Client: The target is replication protein A 14 kDa subunit from Odonata, possibly just one domain of it: MEPSFRINGSLLPRYGGQRVIVLGKVSNRDPNGMGFEMISSDNTSVSVKLGEPLQEILDGIVEVHGVGMGRNVMKCDNFLAFPPEFTHNFDMAAYNEAVILINTEKTYWRPE

The starting nanobody, numbered sequentially along its chain, is: EVQLVESGGGLVQAGGSLRLSCVASGITYSLLLMAWYRQPPGNERDWVATIIARNINYADSVKGRFTVSRDNAKNTLYLQMNSLEPEDTATYYCWDLQRSIWGQGTLVTVSS

Consultant: Every effect I describe rests on a computed assessment of a predicted interface, so neither structures nor outcomes are measured.

Client: The first step is S30→F with L32→V, in the binder's CDR1. What happens?

Consultant: The pair is expected to hurt. Originally, S30 grazes the target's Y108 and W109, and L32 rests against Y108. The mutant cannot be placed reliably, so its contacts are unknown. Extra bulk at 30 or shorter reach at 32 could be responsible. The starting design remains the incumbent.

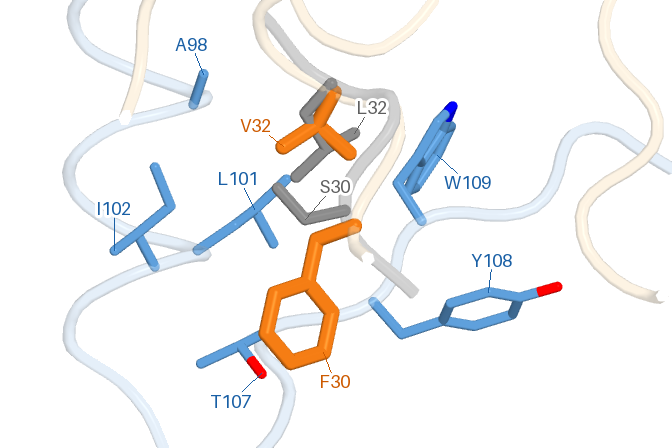
S30→F and L32→V near target Y108 and W109, with old side chains in gray, new ones in orange and target residues in blue. The close-ups each come from a single predicted structure, whose polar contacts are dashed; only those that persist from model to model count as bonds in the text.

Client: What about D96→Y and L97→Y in CDR3?

Consultant: Predicted binding is reduced, and both are dropped. Binder D96 has no stable partner, but L97 lies against the target's F82 and Y95 and makes a backbone hydrogen bond to its R6. The mutant has no dependable docking. Two large rings may be hard to accommodate here, though their effects cannot be separated.

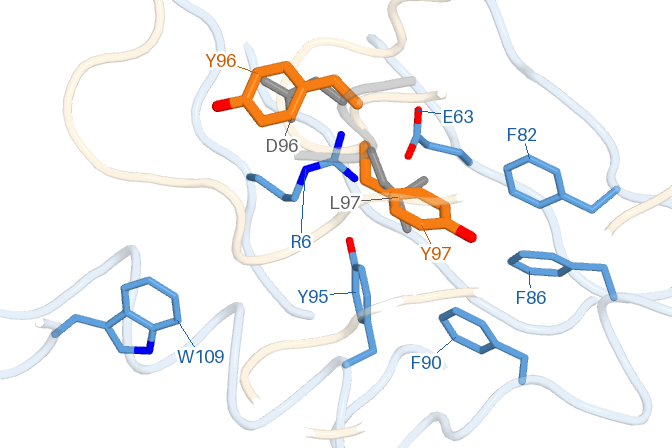
D96→Y and L97→Y, with target R6, F82 and Y95.

Client: And Y29→F alone, in CDR1?

Consultant: It ranks lower, so tyrosine stays. Binder Y29 leans on the target's Y108. Phenylalanine keeps the ring and removes only the hydroxyl, yet the model no longer settles on a binding position. The contacts don't explain this.

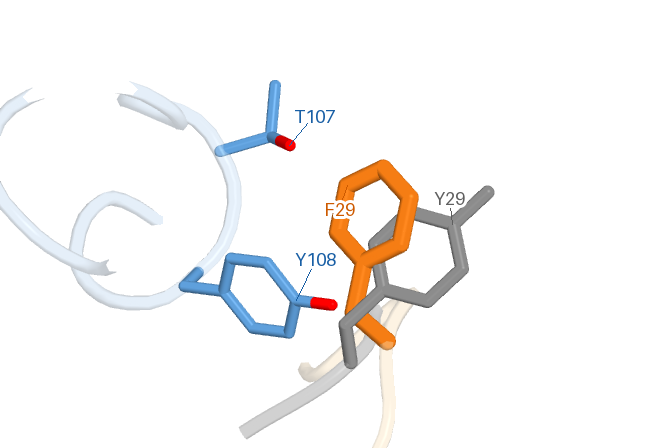
Y29→F beside target T107 and Y108.

Client: How does Y29→L do together with A53→L in CDR2?

Consultant: Predicted binding is essentially unchanged. Binder residue 29 trades the target's Y108 for W109. At 53, where alanine has no consistent contact, leucine reaches E97 and A98 on a target helix. A gain and a loss might cancel, or neither may matter much. The incumbent stands.

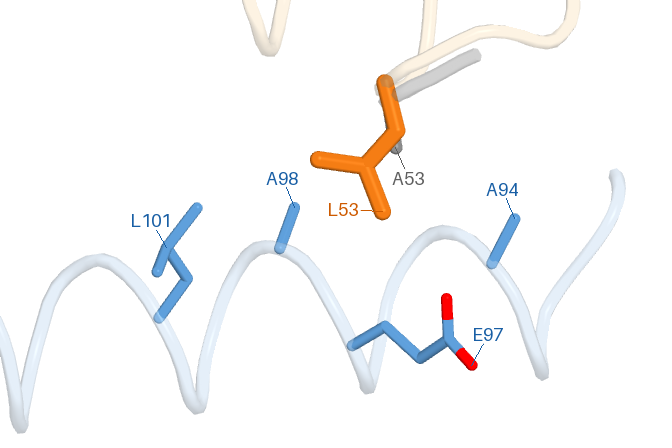
A53→L facing target E97 and A98.

Client: Next is S30→L in CDR1 with L97→I in CDR3.

Consultant: That is expected to reduce affinity, and neither is kept. Binder S30 only brushes the target's Y108 and W109, while L97 sits against its F82 and Y95. The mutant's placement is uncertain. Isoleucine branches closer to the backbone than leucine and may fit less well, but the larger residue at 30 could equally be the cause.

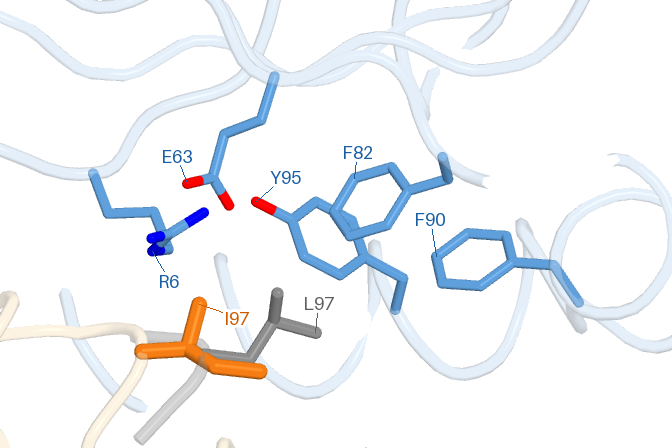
L97→I near target R6, F82 and Y95.

Client: What does S100→H do in CDR3?

Consultant: Predicted affinity rises, making this the new incumbent. Serine hydrogen bonds to E63 on a target strand. Histidine keeps that bond and also meets the target's L80, so the likely advantage is a ring that offers both a polar group and a packing surface. Elsewhere, binder A53 and R54 come into contact with the target's W109, which may contribute.

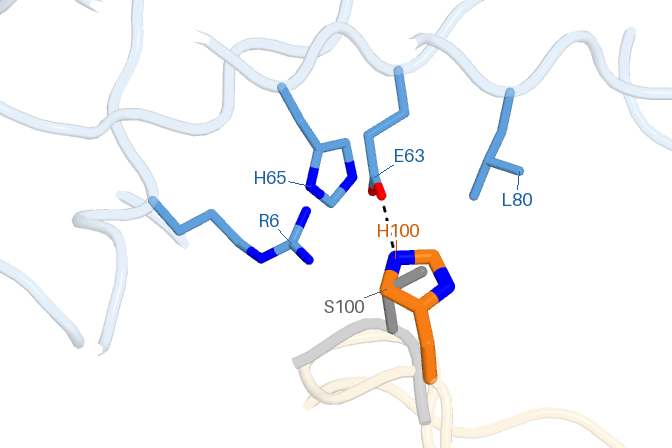
S100→H with target E63, H65 and L80.

Client: Then R54→M, in CDR2?

Consultant: Predicted affinity falls sharply, so arginine is retained. In the incumbent, binder R54 lies against the target's W109, and with methionine no trustworthy complex emerges. Arginine's flat, positively charged tip can interact well with an aromatic ring, something methionine's length alone may not replace.

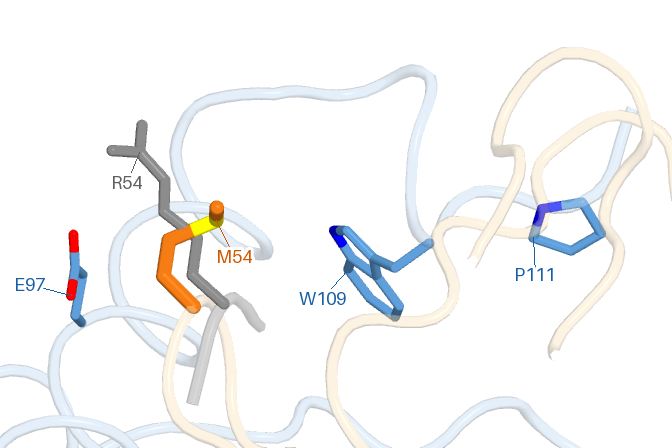
R54→M near target E97, W109 and P111.

Client: How about T28→F in CDR1 with H100→Q in CDR3?

Consultant: This ranks far lower and is discarded. Binder T28 just skims the target's R110, whereas H100 bonds to its E63 and touches L80. The mutant's binding position is unresolved. Glutamine can donate a hydrogen bond but lacks histidine's ring, which may matter, though I cannot separate that from the added phenylalanine.

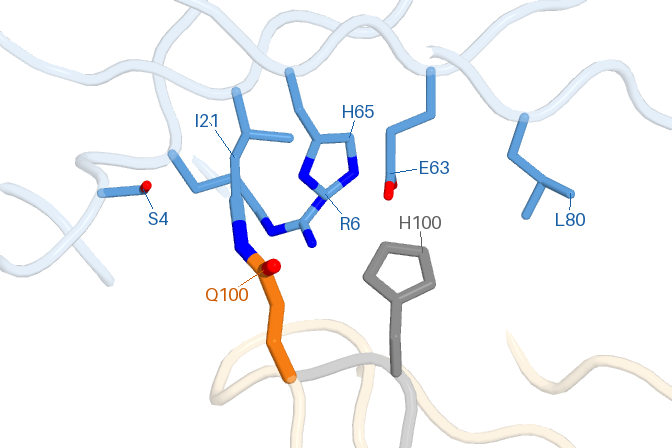
H100→Q with target E63, H65 and L80.

Client: And R54→V in CDR2?

Consultant: It is expected to hurt badly, and the incumbent holds. Valine removes the binder arginine that meets the target's W109, and the docking becomes unreliable. Since long and short hydrophobic replacements both fare poorly, I infer that arginine's charge or polar tip matters.

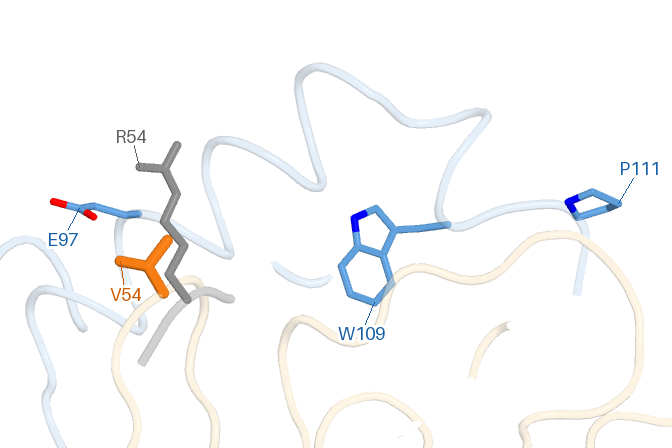
R54→V near target E97, W109 and P111.

Client: What of I52→W combined with R54→I, both in CDR2?

Consultant: Predicted binding is reduced, so neither carries forward. Binder I52 nestles among the target's F90, A94 and Y95, where tryptophan may be too large. The mutant offers no credible structure to check, however, and losing R54, with its contact to the target's W109, could account for the decline by itself.

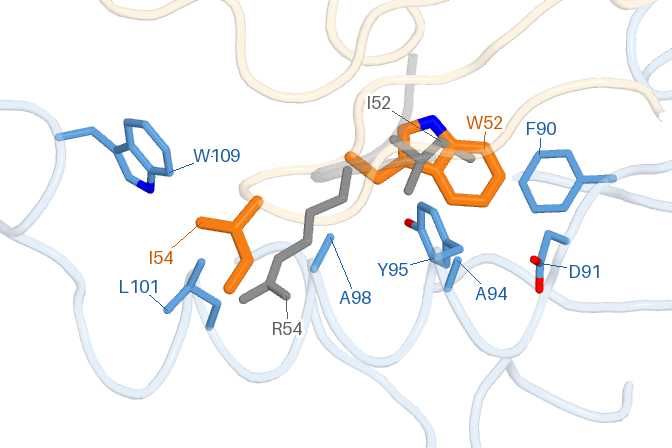
I52→W and R54→I, with target F90, A94, Y95 and W109.

Client: What is the outcome of L33→M in CDR1?

Consultant: This mutation is expected to enhance affinity, and it joins H100 in the incumbent. Leucine and methionine both press against Y95 and A98 on the target helix, so the contacts alone don't explain the gain. A flexible, unbranched side chain may simply mould better to the same hydrophobic surface.

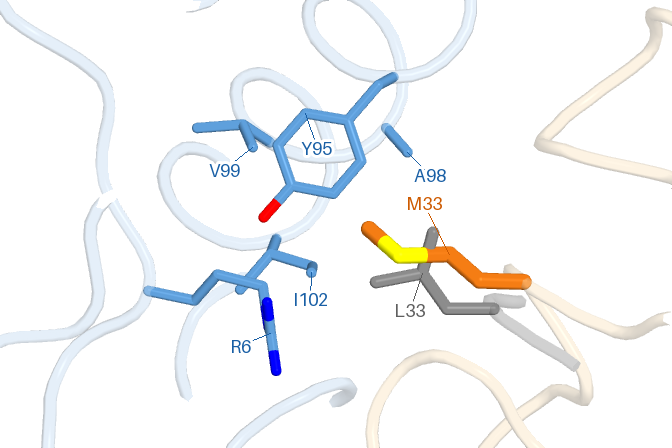
L33→M against target Y95 and A98.

Client: Now A53→L with N55→R, in CDR2?

Consultant: Predicted binding is improved, and both are adopted. Binder A53 by now touches the target's E97, and leucine extends that to A98 and L101. At 55, arginine keeps asparagine's contact with the target's A94 and adds packing and a salt bridge with D91. Meanwhile, binder L32 loses contact with target A98, and H100 with L80. Added hydrophobic coverage and opposite charges are both plausible benefits. A53→L gives no net gain in its earlier pairing, but that background differs, so arginine cannot take sole credit.

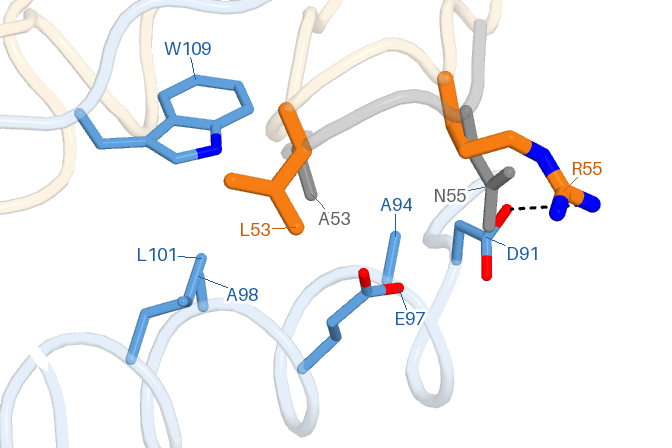
A53→L and N55→R, with target D91, A94, E97, A98 and L101.

Client: How do Y29→S in CDR1 and N57→T in CDR2 fare?

Consultant: Together they are expected to help, and both enter the incumbent. Binder Y29 no longer has a regular partner at this stage, and serine makes only glancing contact with the target's T107. Threonine at 57 sits against the target's N89, as asparagine does, and adds a hydrogen bond to its backbone. That bond is a plausible explanation, but neither mutation is tested alone.

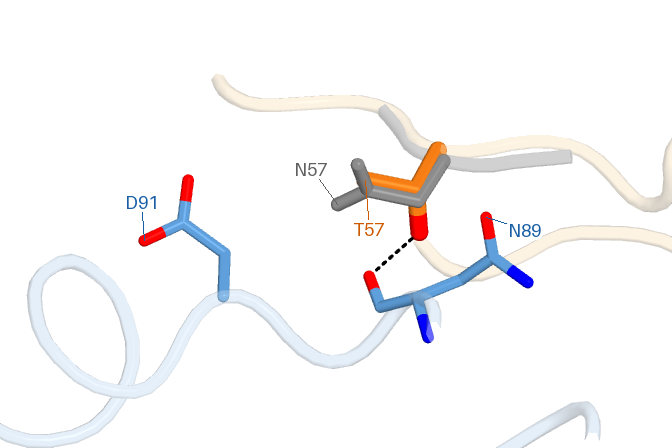
N57→T beside target N89 and D91.

Client: What about L53→Y in CDR2 with L97→F in CDR3?

Consultant: Predicted affinity falls, and both leucines stay. Tyrosine at binder 53 keeps the target's E97 and L101 but loses A98. Binder L97 currently lies against target F86 and Y95, while phenylalanine meets L23, F82, F86 and F90 and gives up Y95. Binder R55 also gains packing against D91. Touching more residues need not mean fitting better, and either ring may pull contact away from the target helix.

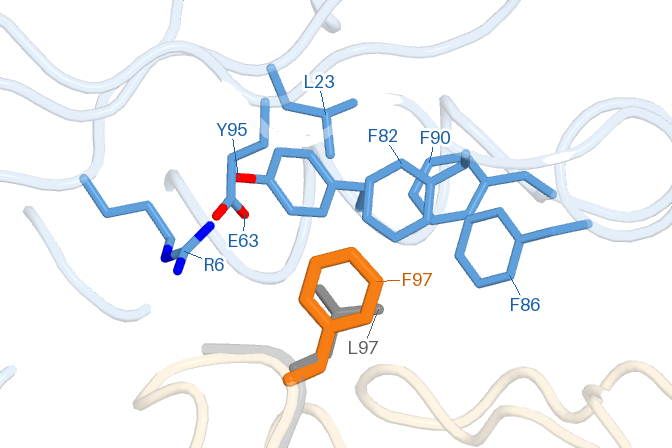
L97→F among target L23, F82, F86, F90 and Y95.

Client: And Q98→N, in CDR3?

Consultant: It ranks about level, so the incumbent keeps glutamine. Both binder residues make a backbone hydrogen bond to the target's R6. The shorter asparagine adds another bond to R6 but loses contact with target I102, while binder R55 picks up packing on D91. The polar gain may roughly offset the lost hydrophobic contact.

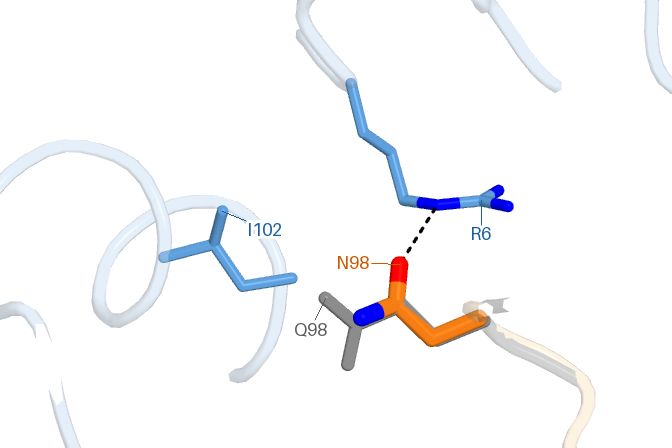
Q98→N with target R6 and I102.

Client: What happens with T57→I in CDR2 and H100→N in CDR3?

Consultant: Predicted binding is greatly reduced, and the pair is rejected. Isoleucine at binder 57 touches the target's N89 and F90 but has no hydroxyl to bond with the N89 backbone. Asparagine at 100 loses histidine's hydrogen bond and packing with target E63, and only brushes H65. Binder M33 gains contact with target I102. The lost hydrogen bonds probably outweigh the new packing, though their shares are unknown.

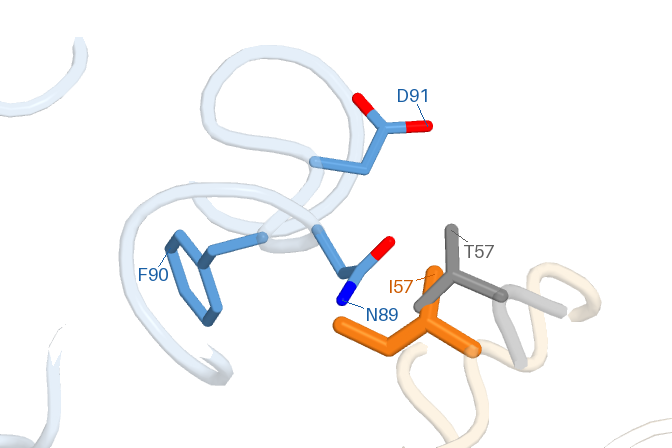
T57→I near target N89, F90 and D91.

Client: Which design is best overall?

Consultant: The one carrying Y29→S, L33→M, A53→L, N55→R, N57→T and S100→H. It ranks far higher than the start, and its interface is predicted with confidence.

Its sequence is: EVQLVESGGGLVQAGGSLRLSCVASGITSSLLMMAWYRQPPGNERDWVATIILRRITYADSVKGRFTVSRDNAKNTLYLQMNSLEPEDTATYYCWDLQRHIWGQGTLVTVSS

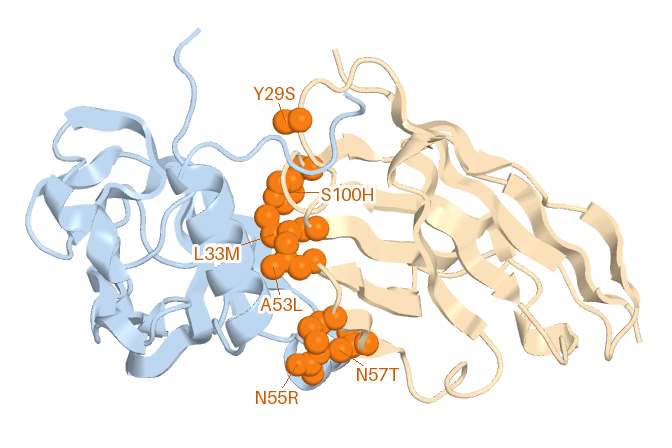
The whole final complex, with the target in pale blue, the binder in pale orange and side chains that differ from the start as orange spheres.

Client: So what does this target want from a binder?

Consultant: The predictions favor medium-sized hydrophobic side chains against the target helix running through A94, Y95, A98 and L101, supplied by binder M33, I52, L53 and L97. The binder's framework W47 covers target E85, F86 and N89, and its W95 covers L80 and F82. Binder S30 and L32 meet target W109. Of these positions, only 33 is improved by a mutation tested alone.

Around that core, they favor matched polar partners: histidine at binder 100 for target E63, arginine at 55 for D91, and threonine at 57 for the N89 backbone, the last two supported only by paired mutations. Binder 98 bonds to target R6 through its backbone and accepts glutamine or asparagine, while 29 needs no ring in the final design.

The clearest thing to avoid is a hydrophobic replacement for binder R54, even though that arginine has no evident target contact in the final model. More tentatively, since these come in pairs, the predictions disfavor aromatic residues at binder 52, 53 and 97, bulk at 30, isoleucine at 57, and glutamine or asparagine at 100.